Interviewer: The target is a DinB-like domain-containing protein from Bacteria, and the binder is a nanobody.

Target sequence: MSILGSKLDELNTTVAHLIDVYRALPDPDVPVYELWSAKDVLVHLTFWHESFARNLDDLVNGRKPSPLKGRLIDLNQGGVDAMAHLSLADVLGRFEAAHAIIQANIFNPTLTLIPYKKGSRDYTPEEHLDIVNAHINEHLRDVRKALKR

Starting nanobody sequence: QVQLQESGGGLVQAGESLRLSCAASGGTSSIVKMGWFRQAPGKEREFVASIKWSSGSTYAMDFVKGRFTISRDNSKNTLYLQMNSLKPEDTAVYYCAARSRDFSDRYSDFGVYWGQGTQVTVSS

Predicted structure:
Amino acid sequence: MSILGSKLDELNTTVAHLIDVYRALPDPDVPVYELWSAKDVLVHLTFWHESFARNLDDLVNGRKPSPLKGRLIDLNQGGVDAMAHLSLADVLGRFEAAHAIIQANIFNPTLTLIPYKKGSRDYTPEEHLDIVNAHINEHLRDVRKALKR
Amino acid sequence: QVQLQESGGGLVQAGESLRLSCAASGGTSSIVKMGWFRQAPGKEREFVASIKWSSGSTYAMDFVKGRFTISRDNSKNTLYLQMNSLKPEDTAVYYCAARSRDFSDRYSDFGVYWGQGTQVTVSS
Repeated sequence: MSILGSKLDELNTTVAHLIDVYRALPDPDVPVYELWSAKDVLVHLTFWHESFARNLDDLVNGRKPSPLKGRLIDLNQGGVDAMAHLSLADVLGRFEAAHAIIQANIFNPTLTLIPYKKGSRDYTPEEHLDIVNAHINEHLRDVRKALKR
Repeated sequence: QVQLQESGGGLVQAGESLRLSCAASGGTSSIVKMGWFRQAPGKEREFVASIKWSSGSTYAMDFVKGRFTISRDNSKNTLYLQMNSLKPEDTAVYYCAARSRDFSDRYSDFGVYWGQGTQVTVSS
């Protein structure tokens, strides 16, 4: 198993757990963070997952990627606002579609460095998978904690 | 920066009503959601109810459903909590909170501003 393959397996396990929790979610409006519901958390994760998938798809098809631009605070809130009208099922479907694009492209041998957002450095595929896995795990842990209350 | 000022707390008898207010000022165009939390002595702060600022959609915890109503007046940038059928277990400091687009630049920081709190005491 390659290092990249091992890191994708870790991420796939994390994603499977996230999907299972959200498919069984009794109330998408349960608060997870102060004034952020479980649905808001999934929207936030989906927004960044779609950005990663889009940048990968552009790179492997020889297109110039368009990483997200602006301050993190504005991007995070803007992502949540943009999907606020969608159902939980629709948001989850978008997350799954983005994840499939990541799985299809992450092993492409033409990949070297992948942009994250304007103003940050670019990262290797291995680094991106670690960042995304840690981000999802952090939120998944907090969602599970909120559901046990 | 968003600043929040609660009012309307006090001492009441079980079964009575109170209406809490929270006036928001500074940076109020950035507010996306507001809510009420409470903290009883020796307990952790707990979520009570919230309202999406632009749409008016509300969410309230089961322990207050039917008794507490959250509302807002956008023209006055004011959040309300109408508390009916108060019980001694509702005794707590009640805090107003606002989620705003102008929080820190870390994605895990959700940009919540807090008021100073208003005491509600319900005697039997």

Every structure and every verdict on binding discussed here comes from computer prediction, not from laboratory measurement.

Interviewer: The first step combines two mutations in the binder's CDR3 loop, R106D and V112S. How do they fare?

Designer: Together they are predicted to be strongly advantageous, and both are carried forward. Numbers here simply count along each chain. The starting nanobody has no reliable predicted placement, so its old contacts can't be described. In the new model, binder Asp106 forms a salt bridge with target Arg71, and binder Ser112 hydrogen-bonds to target Glu34 through both its backbone and its side chain. A likely reason is that an acid suits Arg71 and a small polar residue suits Glu34, though the step doesn't separate the two.

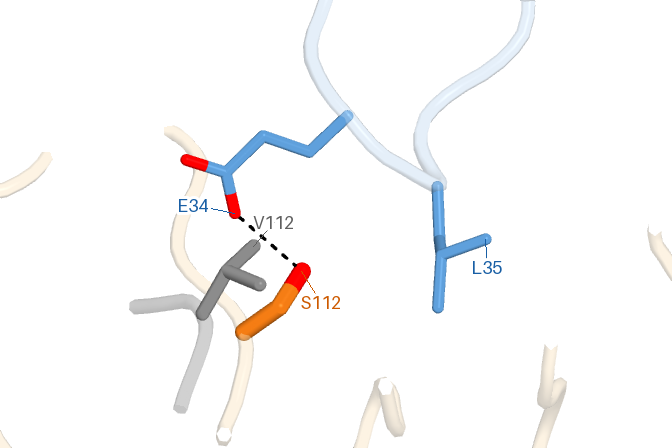
V112S in the binder, with the old side chain in gray, the new one in orange and target residues Glu34 and Leu35 in blue. The close-ups each come from a single predicted structure, whose polar contacts are dashed; the text counts only contacts that most of the models share.

Interviewer: Next is a single mutation in CDR2, K52H. What does it do?

Designer: K52H is predicted to be severely damaging, so the parent sequence stays as it was. Lys52 makes a salt bridge with target Asp29; His52 has no lasting contact with the target. Binder Lys33 picks up a salt bridge with Asp40 and Tyr59 a hydrogen bond to Asp27, but backbone hydrogen bonds from Asp109 to Asn76 and from Gly111 to Trp36 disappear. Histidine is probably a poor stand-in because it is often uncharged, whereas lysine reliably carries the positive charge that Asp29 attracts.

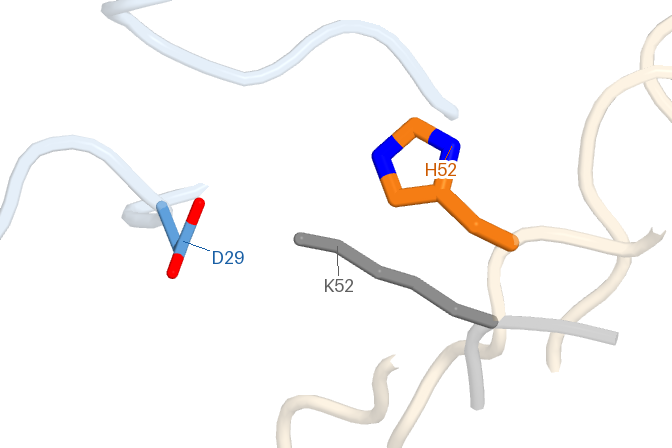
K52H in the binder, beside target residue Asp29.

Interviewer: The following step changes three CDR3 residues: F103Y, D106S and D109E.

Designer: As a set, they are predicted to be advantageous, and all three join the parent sequence. Tyr103 still rests against target Ile73, as Phe103 did, and its backbone now hydrogen-bonds to Arg71. Ser106 gives up the salt bridge but stays against Arg71. Glu109 keeps the backbone hydrogen bond to Asn76, while Gly111 loses its own to Trp36. This mix of gains and losses doesn't show which mutation helps.

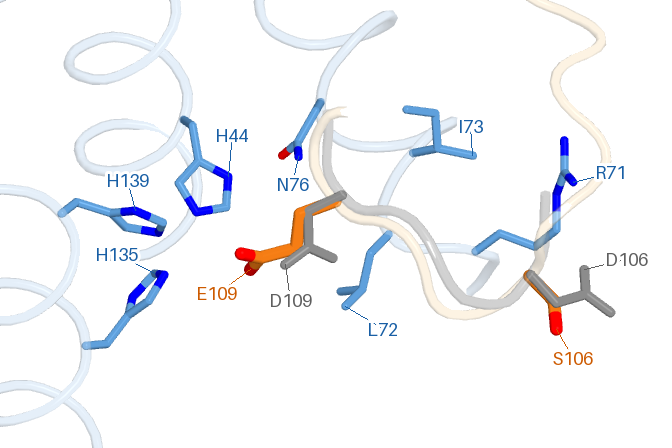
D106S and D109E in the binder, with target residues including Arg71, Leu72, Ile73 and Asn76.

Interviewer: What about D102A with F110L, again in CDR3?

Designer: That pair is predicted to be severely damaging, and the parent sequence is unchanged. Phe110 nestles among target Tyr33, Trp36, His44 and His139, whereas Asp102 has no lasting target contact. With both replaced, the prediction no longer settles on a placement. Leucine is nonpolar but lacks phenylalanine's aromatic ring, which may matter in such an aromatic setting; the pair leaves open how much each mutation contributes.

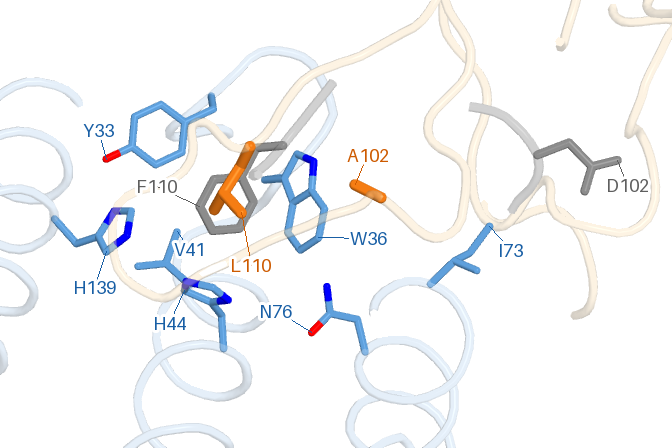
D102A and F110L in the binder, with target residues including Tyr33, Trp36, His44 and His139.

Interviewer: Now Y59Q in CDR2 is paired with F110Y in CDR3.

Designer: The prediction is again severely damaging, and neither mutation is kept. Tyr59 lies along the target loop, touching Asp27, Asp29, Val30 and Pro31, while Phe110 sits in its aromatic surroundings. No dependable placement remains for the variant. Glutamine takes away an aromatic surface, and tyrosine adds a polar hydroxyl where phenylalanine has none. Either could plausibly hurt, but they aren't tested apart.

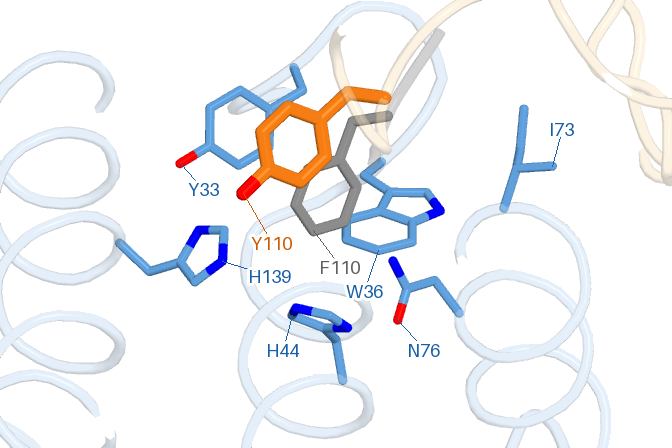
F110Y in the binder, with target residues including Tyr33, Trp36, His44 and His139.

Interviewer: How do D105G and S112A do together?

Designer: They are predicted to be damaging, though not among the severest failures, and the parent sequence stands. Asp105 only grazes Arg71 and Ile73, and Gly105 has no lasting contact. Ser112 touches Glu34 and hydrogen-bonds to it through backbone and side chain; Ala112 keeps only the backbone bond. Losing the polar hydroxyl is a reasonable explanation, but D105G could share the blame.

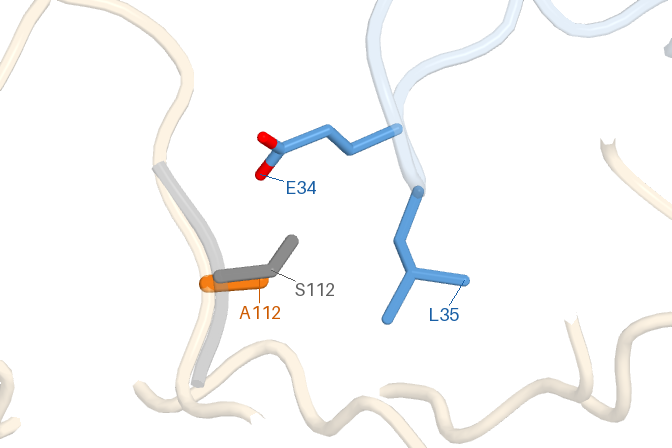
S112A in the binder, near target residues Glu34 and Leu35.

Interviewer: S112A returns in the next step, this time beside S106R.

Designer: This combination, too, is predicted to be damaging, and it isn't carried forward. Ser106 rests against Arg71, but Arg106 finds no steady partner, perhaps because two positive charges repel. Ala112 again lacks the side-chain hydrogen bond to Glu34. Gly111 regains its backbone hydrogen bond to Trp36, which evidently doesn't make up the difference. S112A features in both of these losing pairs, yet neither isolates it.

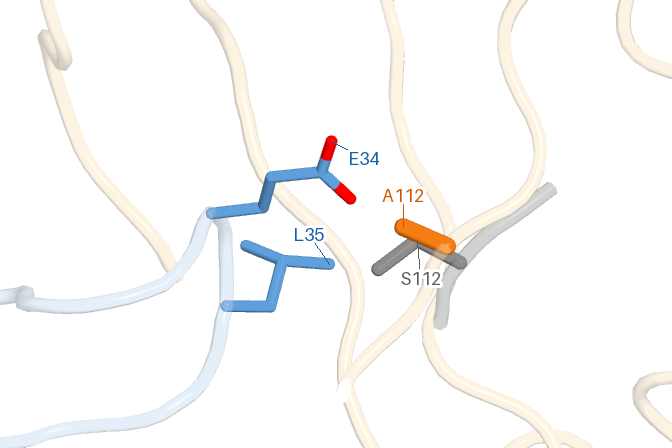
S112A in the binder, as paired with S106R, near target residues Glu34 and Leu35.

Interviewer: And D105Y with S108R?

Designer: Severely damaging, according to the prediction, so the parent sequence holds. Asp105 lightly touches Arg71 and Ile73, and Ser108 lightly touches Leu72 and Ile73. The variant has no trustworthy placement. One plausible problem is Arg108, which brings a large, charged side chain to a spot beside nonpolar Leu72 and Ile73, but D105Y can't be ruled out.

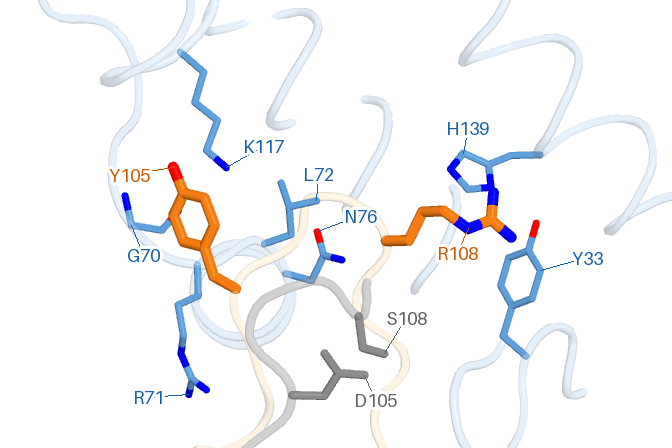
D105Y and S108R in the binder, laid onto the earlier design's pose, with target residues including Arg71 and Leu72.

Interviewer: The next step spans two loops: S50G in CDR2, with S104R and G111D in CDR3.

Designer: The trio is predicted to be severely damaging and is dropped. In the parent sequence all three positions make only light contact: Ser50 with Leu35, Ser104 with Arg71, and Gly111 with Glu34, Trp36 and Ile73. The variant's placement is unresolved. Like charges may be at fault, since Arg104 would sit near Arg71 and Asp111 near Glu34. No single mutation can be singled out.

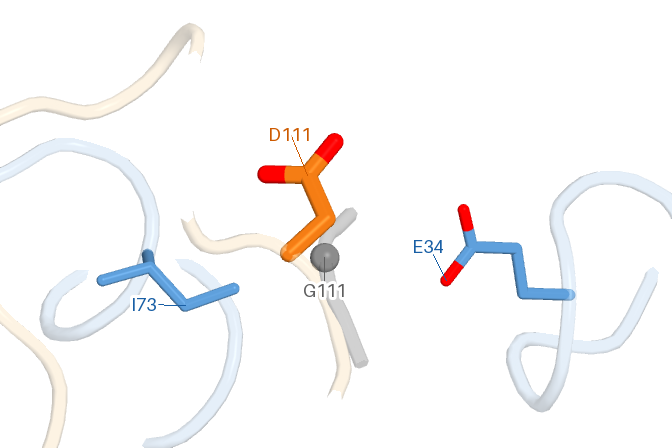
G111D in the binder, laid onto the earlier design's pose, near target residues Glu34 and Ile73.

Interviewer: D102E is a single, conservative-looking mutation in CDR3. Does it matter?

Designer: It is predicted to be severely damaging, and Asp102 stays. This time the effect belongs to one mutation. Glutamate keeps the negative charge and is only slightly longer, and Asp102 has no steady target contact to lose. Even so, the placement is no longer reliable. The contacts don't explain this.

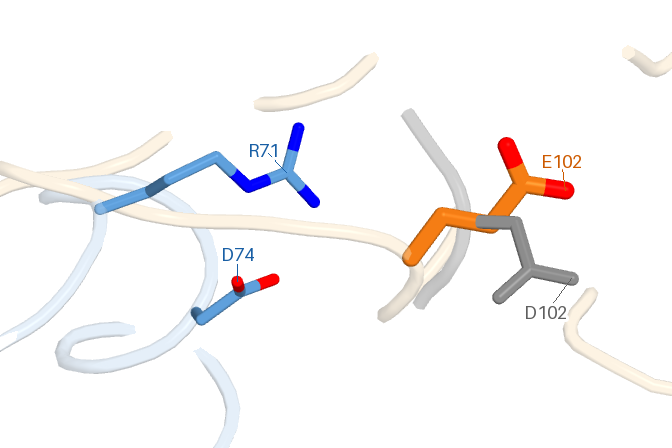
D102E in the binder, laid onto the earlier design's pose, near target residues Arg71 and Asp74.

Interviewer: What happens with S104R, S106L and S112D, all in CDR3?

Designer: They are jointly predicted to be severely damaging, and the parent sequence keeps its three serines. Ser104 brushes Arg71, Ser106 rests against it, and Ser112 bonds to Glu34. None of these contacts can be confirmed in the variant, which lacks a dependable placement. Charge again offers a possible reason: Arg104 faces a like-charged Arg71, and Asp112 a like-charged Glu34.

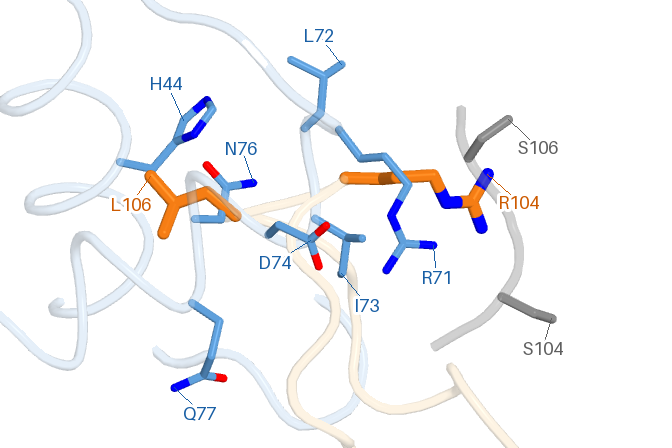
S104R and S106L in the binder, laid onto the earlier design's pose, with target residues including Arg71 and Ile73.

Interviewer: Then comes S100P, alone, near the start of CDR3.

Designer: S100P is predicted to be advantageous, and it enters the parent sequence. Ser100 has no lasting target contact, and Pro100 does little more than graze Gln77. The clearer changes are elsewhere: Tyr103 now also lies against Trp36, and Gly111 regains its backbone hydrogen bond to Trp36. Proline is rigid, so it may help the loop hold a favorable shape.

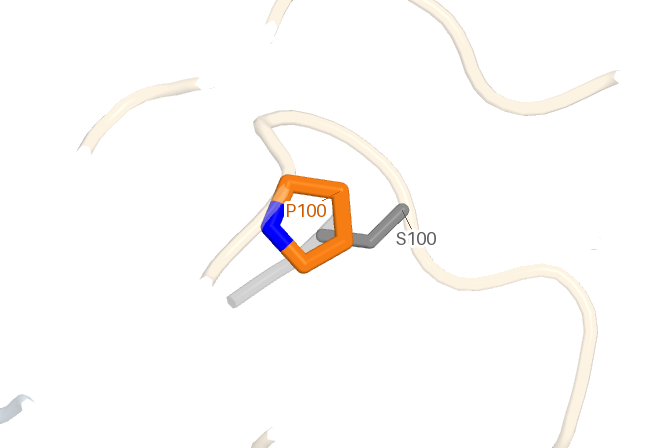
S100P in the binder, with no target residue close enough to be drawn.

Interviewer: How about K52Q in CDR2 with G111P in CDR3?

Designer: The pair is predicted to be severely damaging, and the parent sequence doesn't change. Gln52 loses the salt bridge with Asp29, as His52 did, and an uncharged side chain can't restore it. Pro111 keeps the backbone hydrogen bond to Trp36. Tyr59 gains a hydrogen bond to Asp27, but Tyr103 leaves Trp36, Glu109 loses its backbone bond to Asn76, and Phe110 no longer touches Asn76.

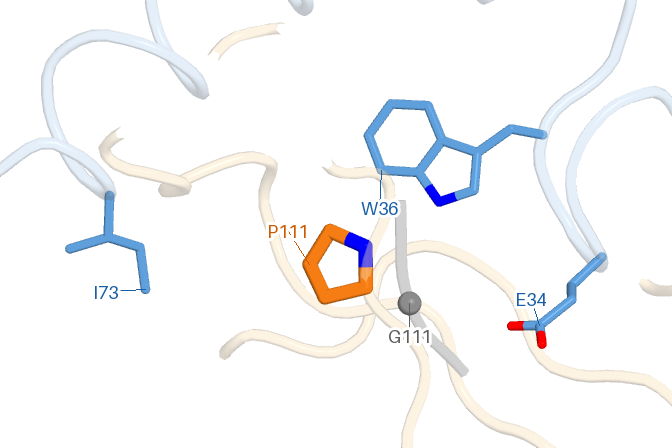
G111P in the binder, near target residues Glu34, Trp36 and Ile73.

Interviewer: Next, D105W, G111I and S112Q arrive together in CDR3.

Designer: They are predicted to be damaging, and none is kept. The binder shifts on the target. Trp105 spreads over Trp48, Gly70 and Arg71, Ile111 keeps the backbone bond to Trp36, and Gln112 bonds to Glu34 and Trp36. Yet Arg99 loses its hydrogen bond to Gln77, and Tyr103 loses both Trp36 and its backbone bond to Arg71. Perhaps the bulkier side chains force the shift; added contact doesn't compensate.

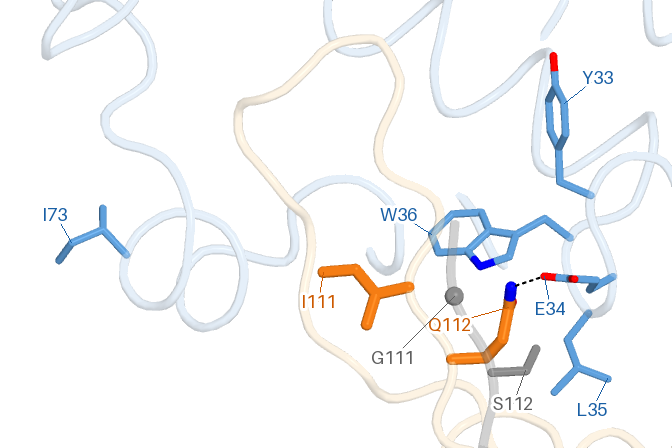
G111I and S112Q in the binder, with target residues including Glu34, Leu35 and Trp36.

Interviewer: And A97K with S112G?

Designer: Predicted to be severely damaging; the parent sequence remains in place. Ala97 sits against Leu35, and Ser112 bonds to Glu34. The variant has no reliable placement. Lysine puts a long, charged side chain beside nonpolar Leu35, and glycine has no side chain to bond with Glu34. Either could contribute.

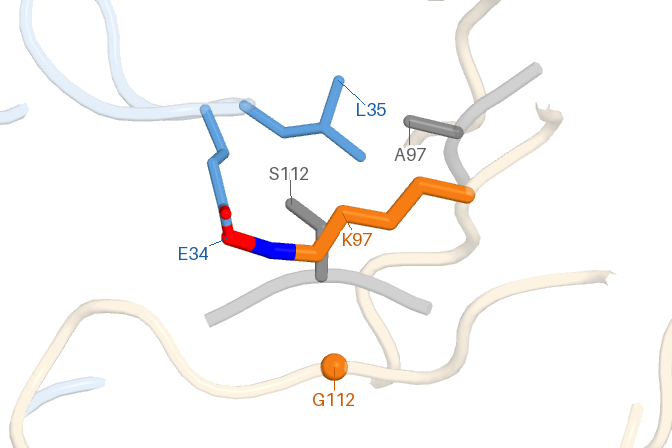
A97K and S112G in the binder, near target residues Glu34 and Leu35.

Interviewer: Which sequence is the overall best?

Designer: The parent sequence from the S100P step, which is predicted to be far better than the start. It differs by S100P, F103Y, R106S, D109E and V112S.

Final nanobody sequence: QVQLQESGGGLVQAGESLRLSCAASGGTSSIVKMGWFRQAPGKEREFVASIKWSSGSTYAMDFVKGRFTISRDNSKNTLYLQMNSLKPEDTAVYYCAARPRDYSDSYSEFGSYWGQGTQVTVSS

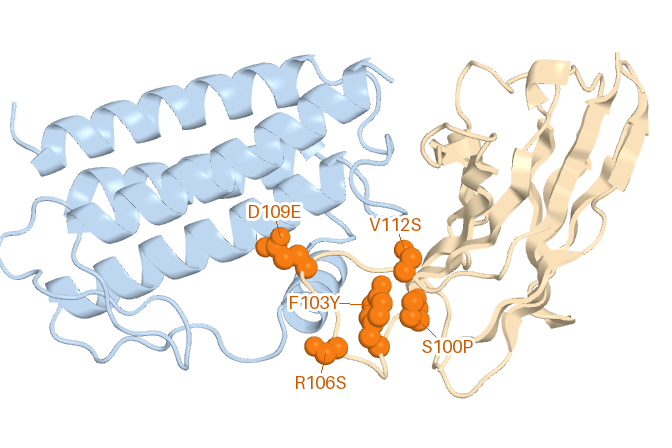
The whole final complex, with the target in pale blue, the binder in pale orange and the side chains that differ from the start as orange spheres.

Interviewer: So what does this target want from a binder?

Designer: The predictions favor a positive charge at 52 to meet Asp29: histidine alone fails there, and glutamine fails alongside G111P. They favor tyrosine at 59 along the Asp27 to Pro31 loop, and phenylalanine at 110 among Tyr33, Trp36, His44, Asn76 and His139, although the replacements at both positions are tested only in combinations.

At 112, serine suits Glu34. Alanine, glutamine, aspartate and glycine all appear in losing combinations, so the preference is consistent but not isolated. Small Ala97 fits beside Leu35, and Gly111 is best left alone, with the same caution about combinations. Arg99 and Arg101 form salt bridges with Asp40 and Asp81; no step replaces them, so keeping them is simply prudent.

Around Arg71, serine at 104 and 106 is favored, and added arginines are best avoided. Tyr103 and Glu109 belong to a winning set, with Glu109 also hydrogen-bonding to His44 in the final model. Finally, contact isn't everything: Asp102 should stay and Pro100 is favored, though neither has a strong hold on the target.